Side-chain swaps in a minibinder against ParE

The target was the plasmid stabilization system protein ParE, from Burkholderiales.

Target sequence: MAALQWYLSDGGPAVAARFGQAVEQATQLLASMPQLGTPSHASPTRGWPLKRFPFTLVYRVQGERLTVIAVAHQSREPGYWVGRG

Starting binder sequence: SRREREARELIDRYVEKLKENKGSLESVARLLMKFIVELFENFSDREFIKEVAKEMVRRLEEEKGMAWIGRMFAAFMRVMGGIPFEFTIELN

This is the structural model for those sequences.
């Protein structure tokens, strides 16, 4: 809660728009070149860092499909940018 | 139910606003941020919020040229709301 609202308060719609664009552009690139992301040692997933944002797209490829399974903050505690209110 | 009706009305309102503003990336982002805030202000059950978010994506995919807004919304739901939200695309 707090981490999410802090991000939005800092950047506003302009930053959010660039973030959304970065996600879309990365997704389209990975759909054409799915092996670009860095493999994980612990799972069959790959990571692709978003330009100029502290987030990594976590995805996997199965057959002819690419699934983005997380947009992870580059901190040590994924999903925890969910503050407690 | 009442909350299901309220959710459909909220979705309808924001889909209309997005259709009117889809030519401006910043306006789209602003509307998505406002929609997400309203979701969490009006509903407290995270599973219900997740269902409403899924319906929003379906509605955006039905609209010509708005599927990208759905993907953007899914990313916003993840980073704003902390709702695990996967999306899948076909490889090129």
């Amino acid at each position: 809660m707090a981490a999410l609202q802090w991000y939005l308060s800092d950047g506003g719609p302009a930053v959010a728009a660039r973030f959304g664009q970065a996600v879309e552009q990365a997704t389209q690139l990975l759909a054409s070149m799915p092996q670009l992301g860095t493999p994980s040692h612990a799972s069959p997933t790959r990571g692709w860092p978003l330009k100029r944002f502290p987030f990594t797209l976590v995805y996997r490829v199965q057959g002819e499909r690419l699934t983005v399974i997380a947009v992870a903050h580059q901190s040590r505690e994924p999903g925890y940018w969910v503050g407690r209110g | 139910s009442r909350r299901e009706r309220e959710a459909r009305e909220l979705i309808d309102r924001y889909v209309e606003k997005l259709k009117e503003n889809k030519g401006s990336l910043e306006s789209v982002a602003r509307l998505l941020m406002k929609f997400i805030v309203e979701l969490f202000e009006n509903f407290s059950d995270r599973e219900f919020i997740k269902e409403v978010a899924k319906e929003m994506v379906r509605r955006l995919e039905e609209e010509k040229g708005m599927a990208w807004i759905g993907r953007m919304f899914a990313a916003f739901m993840r980073v704003m709301g902390g709702i695990p939200f996967e999306f899948t695309i076909e490889l090129n």

Every structure and every verdict on binding given here came from computation, and none from experiment.

1. With E86F, predicted binding was reduced. In the starting design, the binder's loop residue Glu86 lay against Thr67 and Ile69 on a target strand. The phenylalanine variant could not be placed reliably on the target, so no new contacts were available to explain the decline. The starting sequence remained the working design.

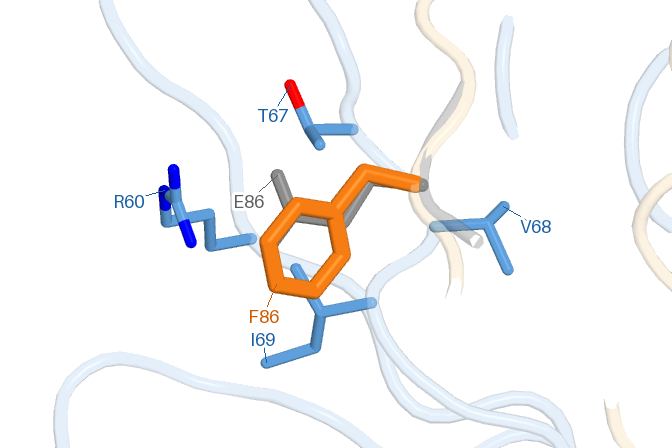
The E86F swap beside target Arg60, Thr67, Val68 and Ile69, with the old side chain in gray, the new one in orange and target residues in blue. In every panel, a dashed line is a polar contact in that particular model; the text counts only contacts that most of the models share.

2. M56F left predicted binding essentially unchanged. Binder position 56 sat in helix 3, where neither methionine nor phenylalanine kept up any contact with the target. The ring presumably had nothing to offer away from the interface, and the swap was not kept.

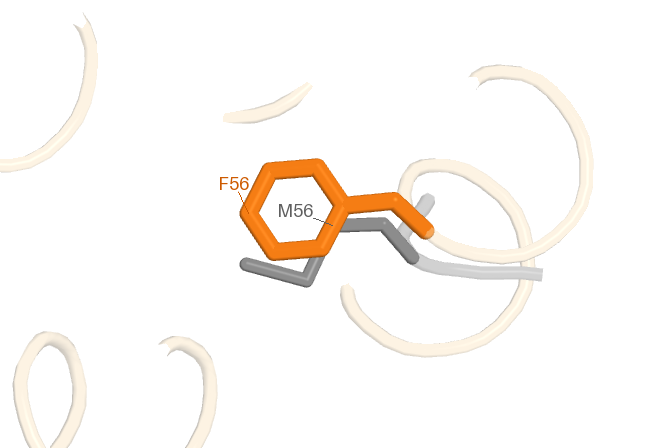
The M56F swap, with no target residue near enough to be drawn.

3. A29E + G81Y + E90Q made the modelled interaction much weaker. The binder's Ala29, in helix 2, had fitted against target Ala16 and Ala17, while its Gly81 only grazed target Leu4 and its Glu90 brushed target Ala31 and Glu64. No dependable model of the new complex emerged. Forcing a charged glutamate into a close fit between alanines was a plausible cause, but the round did not separate the three swaps, and all were dropped.

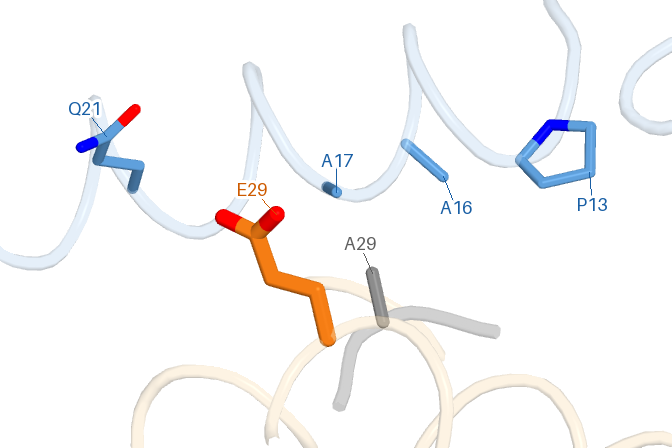
The A29E swap with target Pro13, Ala16, Ala17 and Gln21.

4. M80F was predicted to be harmless, though it brought no advantage. Met80, in binder helix 4, had touched target Leu8, whereas the ring reached target Leu4, Tyr7 and Ala16. Elsewhere, binder Met33 exchanged target Gly12 for Tyr7, binder Val37 met target Leu4, and binder Glu90 formed a salt bridge with target Arg65. This largely nonpolar patch seemed to accept either side chain, and the extra contacts did not amount to a better design. Methionine stayed.

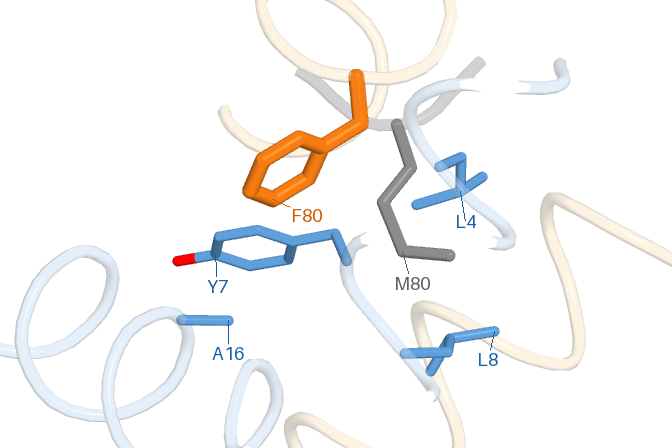
The M80F swap among target Leu4, Tyr7, Leu8 and Ala16.

5. With M33R, predicted affinity decreased sharply. Met33, in binder helix 2, had rested on target Gly12, Pro13 and Ala16, around the start of a helix. The arginine variant had no trustworthy placement on the target. None of those target residues could offset a positive charge, so the cost of burying one was a likely explanation. The swap was discarded.

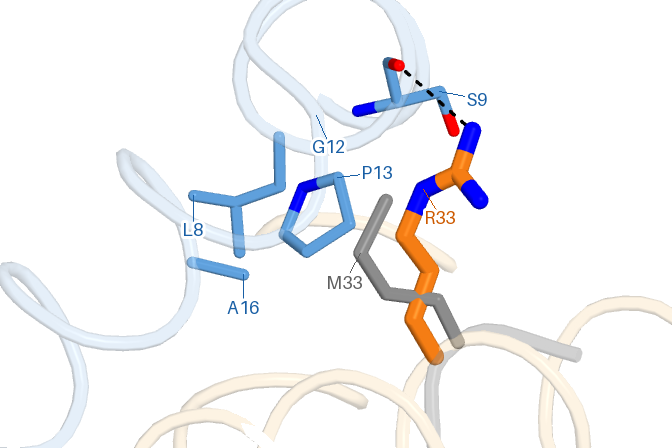
The M33R swap near target Leu8, Ser9, Gly12, Pro13 and Ala16.

6. L25Y + A29Y + N92S was far inferior by the score. In binder helix 2, Leu25 had met target Ala17 and Gln21, and Ala29 had met target Ala16 and Ala17. The binder's terminal Asn92 had lain against target Ala31 and Ser32, with a backbone hydrogen bond to the former. How the variant would sit was uncertain. Two bulky tyrosines may have pushed the facing helices apart, although no single swap could be blamed. None was retained.

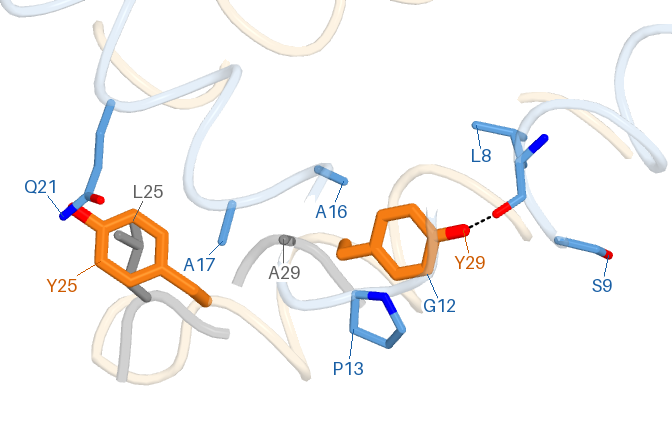
The A29Y and L25Y swaps facing target residues including Pro13, Ala16, Ala17 and Gln21.

7. L25V was predicted to be harmful. Valine at binder position 25 touched the same target residues as leucine, Ala17 and Gln21, so the contacts alone did not explain the result. Its shorter reach, or its poorer fit to a helical backbone, may have mattered. The working design kept leucine.

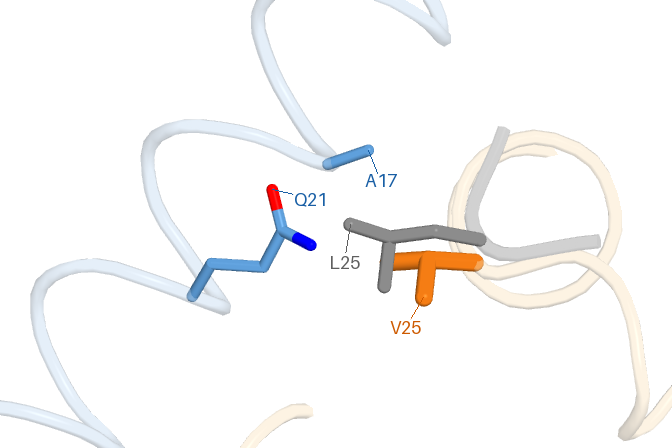
The L25V swap opposite target Ala17 and Gln21.

8. After W68H, predicted affinity stayed about level. Histidine, like tryptophan, lay against target Glu24 from binder helix 4, although binder Leu25 lost its contact with target Ala17. A smaller, more polar ring apparently served about as well beside the glutamate. The swap was not carried forward.

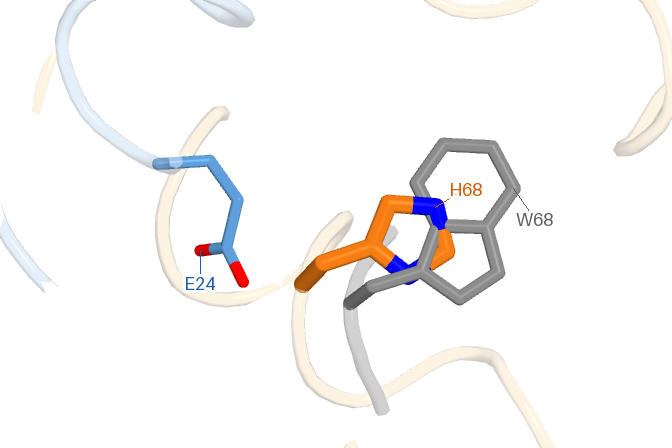
The W68H swap next to target Glu24.

9. E26W + V79M + T88Y reduced predicted binding. The binder's Glu26 had touched target Pro13 and Ala14, and its Val79 had nestled among target Phe19, Phe55 and Val71. On the binder strand, Thr88 had leaned on target Arg65 and hydrogen-bonded to target Thr67. All three replacements were larger, so crowding or loss of the threonine's bond was conceivable, but without a reliable model the cause stayed open. The working design stood.

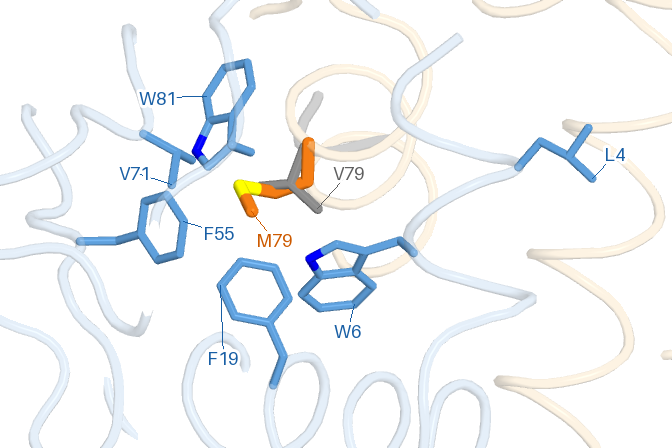
The V79M swap with target Leu4, Trp6, Phe19, Phe55, Val71 and Trp81.

10. With R78S, predicted affinity increased greatly. Arg78, in binder helix 4, had only skimmed target Ala70, Val71 and Tyr80. Serine settled against target Val71 and hydrogen-bonded to its backbone, while binder Glu90 gained a salt bridge with target Arg65. A short side chain bearing a hydroxyl probably suited this close approach to the target strand better than a long, charged one. Ser78 entered the working design.

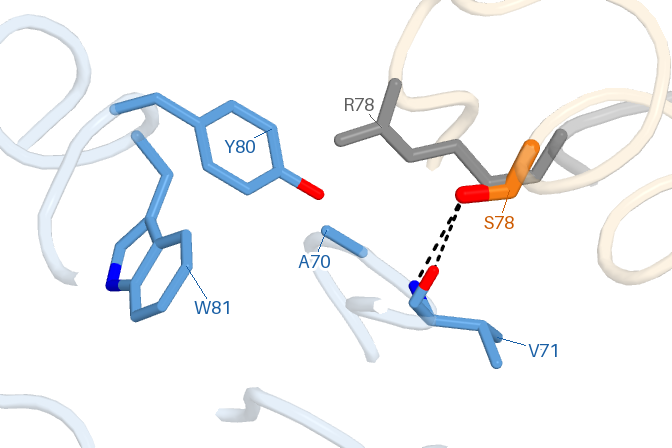
The R78S swap beside target Ala70, Val71, Tyr80 and Trp81.

11. V79Y was predicted to be very harmful. Val79, in binder helix 4, had occupied a hydrophobic site formed by target Leu8, Phe19, Phe55 and Val71. Tyrosine kept both phenylalanines and reached target Tyr7, but lost Leu8 and Val71. The site appeared to favor a compact nonpolar side chain, a reading also compatible with the methionine in round 9. Valine was retained.

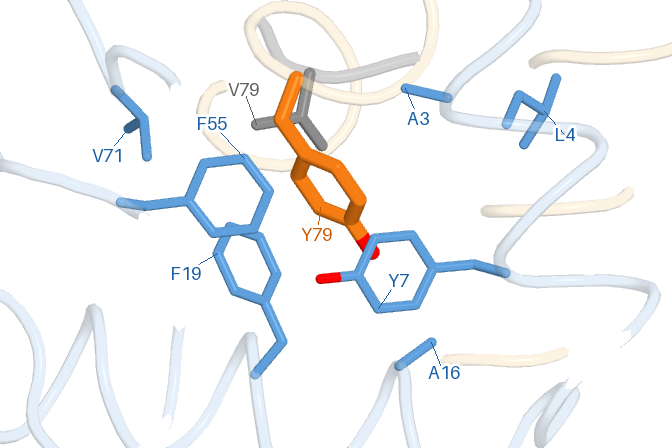
The V79Y swap among target residues including Tyr7, Phe19, Phe55 and Val71.

12. I36M made the modelled interaction stronger. Ile36, in binder helix 2, had made no lasting contact with the target, whereas methionine reached target Leu4. Binder Met80 also gained target Leu4 and Tyr7, and binder Trp68 picked up target Glu24, while binder Met33 lost target Ala16. The longer, more flexible chain probably helped close the nonpolar packing around the target's first helix. Met36 was carried forward.

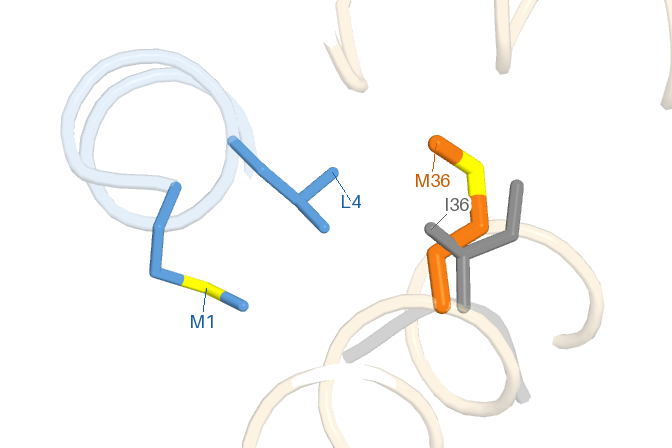
The I36M swap near target Met1 and Leu4.

13. With L25E + E26R + L91F, predicted binding was greatly reduced. Binder Glu25 hydrogen-bonded to target Gln21 but gave up leucine's contact with target Ala17, while binder Arg26 still touched target Pro13 and Ala14. In the binder's terminal loop, Phe91 kept all of leucine's contacts and added target Val61. Binder Glu90 came to rest on target Arg65, but the binder's Trp68 and Phe87 lost target Glu24 and Thr27, respectively, and its Asn92 lost the backbone bond to target Ala31. Poorer packing at position 25 or displacement by the larger ring could each have contributed. All three swaps were rejected.

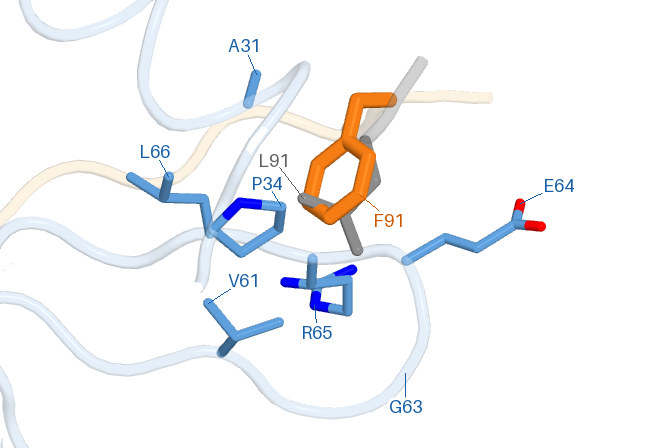
The L91F swap with target residues including Ala31, Pro34, Val61, Glu64 and Leu66.

14. M33H left the modelled interaction about as strong as before. Binder Met33 by then touched target Tyr7, Leu8, Gly12 and Pro13. Histidine merely brushed target Leu4, and binder Met80 lost target Tyr7. The contacts did not explain why these losses cost so little. Taken with round 5, the result suggested that a mostly uncharged ring was easier to accommodate here than arginine. Histidine was not adopted.

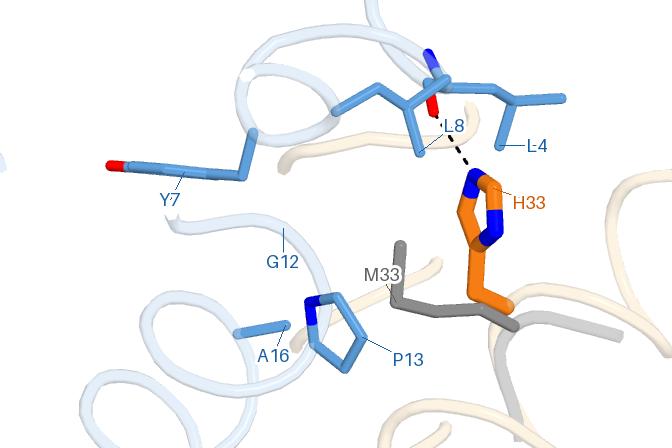
The M33H swap beside target Leu4, Tyr7, Leu8, Gly12, Pro13 and Ala16.

15. M33L + F85V + E90P improved predicted binding. Binder Leu33 kept target Tyr7, Leu8 and Pro13 and traded Gly12 for Leu4. The binder's Val85, in a loop, and Pro90, in the strand, touched the target only lightly, as their predecessors had. Binder Ser78 regained its hydrogen bond to target Val71, and binder Met80 exchanged target Leu4 for Ala16. However, the binder's Trp68 and Ile89 lost packing against target Glu24 and Leu66, respectively, and its Arg46 came near the like-charged target Arg84. Leucine may have fitted the nonpolar patch well, but the credit could not be divided. All three swaps joined the working design.

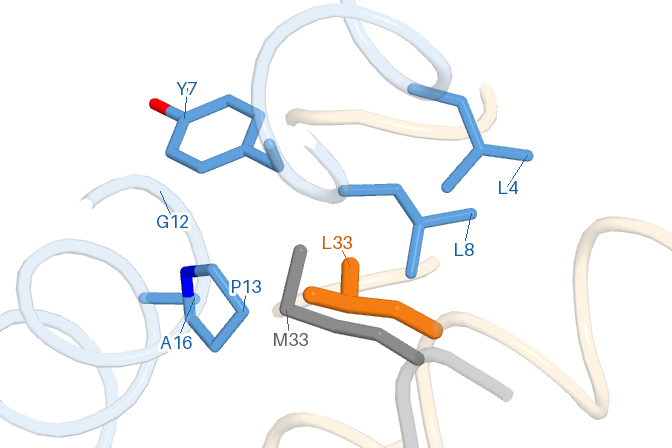
The M33L swap beside target Leu4, Tyr7, Leu8, Gly12, Pro13 and Ala16.

16. R46G + A75I + F87G was inferior by the score. Gly46 removed the charge in binder helix 3 that had faced target Arg84. In binder helix 4, Ile75 added target Val71 to alanine's partners, Phe19 and Val23, but binder Phe76 lost Phe19 and binder Ser78 lost both its packing and its hydrogen bond with Val71. Binder Gly87 kept only the backbone bond to target Val68, while its neighbors on the strand gained contacts. Isoleucine may have crowded helix 4, and either glycine may have loosened the fold. The set was dropped.

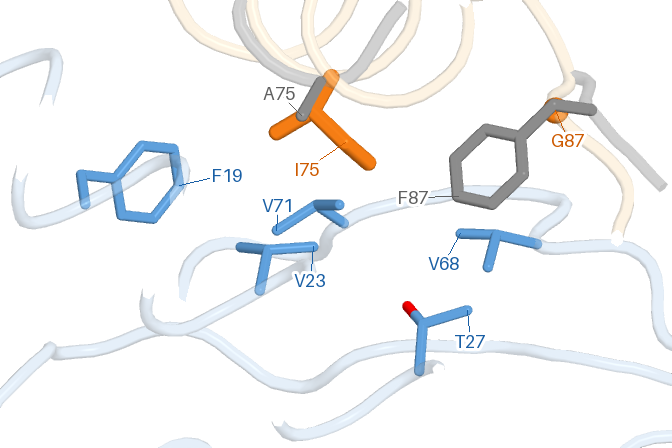
The A75I and F87G swaps with target Phe19, Val23, Thr27, Val68 and Val71.

17. With R30K, predicted binding was practically unchanged. Lysine, like arginine, rested on target Pro13 from binder helix 2. Binder Ile89 recovered its packing against target Leu66, and binder Phe40 lost target Met1. Either long, basic side chain seemed adequate, and arginine stayed.

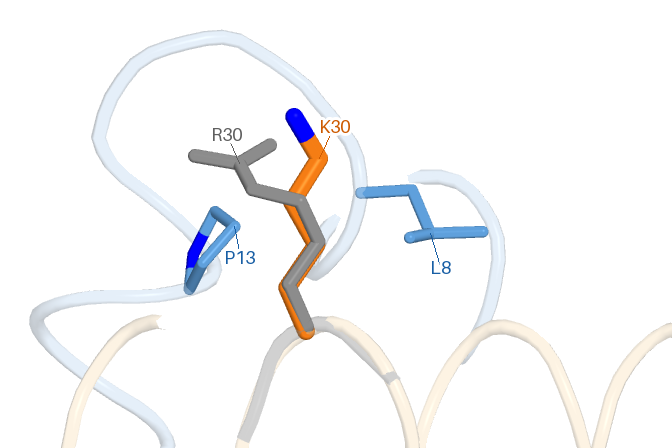
The R30K swap near target Leu8 and Pro13.

18. F87S was predicted to be harmless, with no clear benefit. On the binder strand, serine gave up the ring's packing against target Thr27 and Val68 but preserved the backbone bond to Val68. Binder Thr88 shifted its packing from target Arg65 to Thr67 and hydrogen-bonded to Arg65. The binder's Ile89 gained packing with target Leu66, its Glu86 lost target Ile69, and its Arg46 moved away from target Arg84. The ring thus appeared dispensable, which pointed to the other swaps, or to glycine itself, as the trouble in round 16. Phenylalanine was left in place.

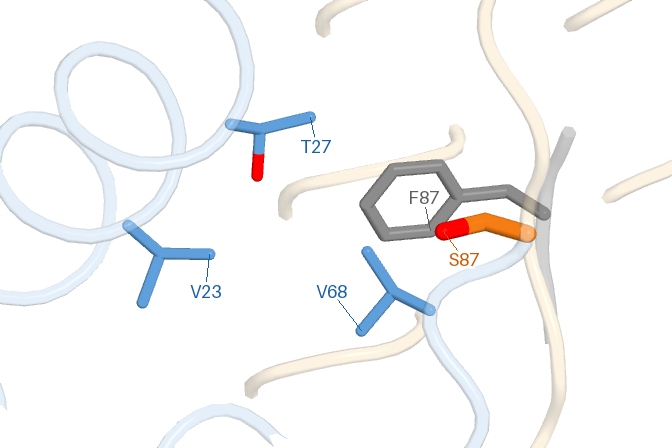
The F87S swap opposite target Val23, Thr27 and Val68.

The best design overall was that of round 15, carrying M33L + I36M + R78S + F85V + E90P. It was far superior to the starting design by the score, and its interface was predicted with confidence.

Final binder sequence: SRREREARELIDRYVEKLKENKGSLESVARLLLKFMVELFENFSDREFIKEVAKEMVRRLEEEKGMAWIGRMFAAFMSVMGGIPVEFTIPLN

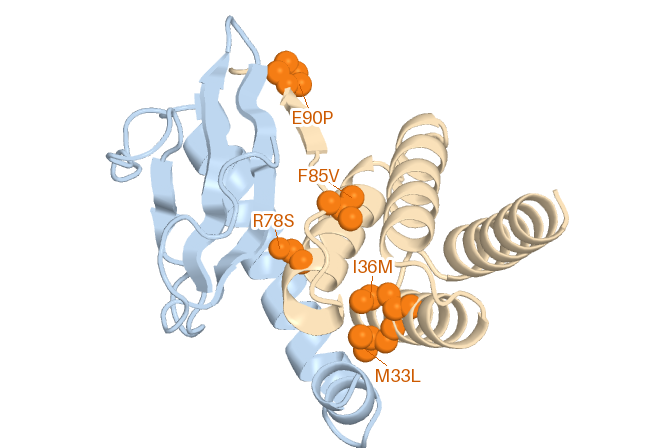
The whole final complex, with the target in pale blue, the binder in pale orange and the side chains that differ from the start as orange spheres.

The predictions favored a binder that laid two helices against the target's nonpolar surface and paired a strand with its backbone. In binder helix 2, they favored leucine at 25 and methionine at 36, the latter reaching target Leu4. Binder position 33 accepted leucine, methionine or histidine, but not arginine. Alanine looked the safest choice at 29, although larger residues were tried only alongside other swaps.

In binder helix 4, small side chains mattered most: serine at 78 to bond with the backbone of target Val71, valine at 79 against target Phe19 and Phe55, and probably alanine at 75. Along the binder's strand and tail, positions 87, 89 and 91 made backbone bonds to target Val68, Leu66 and Glu64. Glutamate, which in the final model formed a salt bridge with target Arg60, was preferred to phenylalanine at binder position 86.

Binder positions 30, 56, 68, 80 and 87 each tolerated a swap without gaining from it. The changes to avoid, by these predictions, were arginine at 33 or 78, valine at 25, tyrosine at 79 and, more tentatively, added bulk or charge wherever the binder's helices already lay close against the target.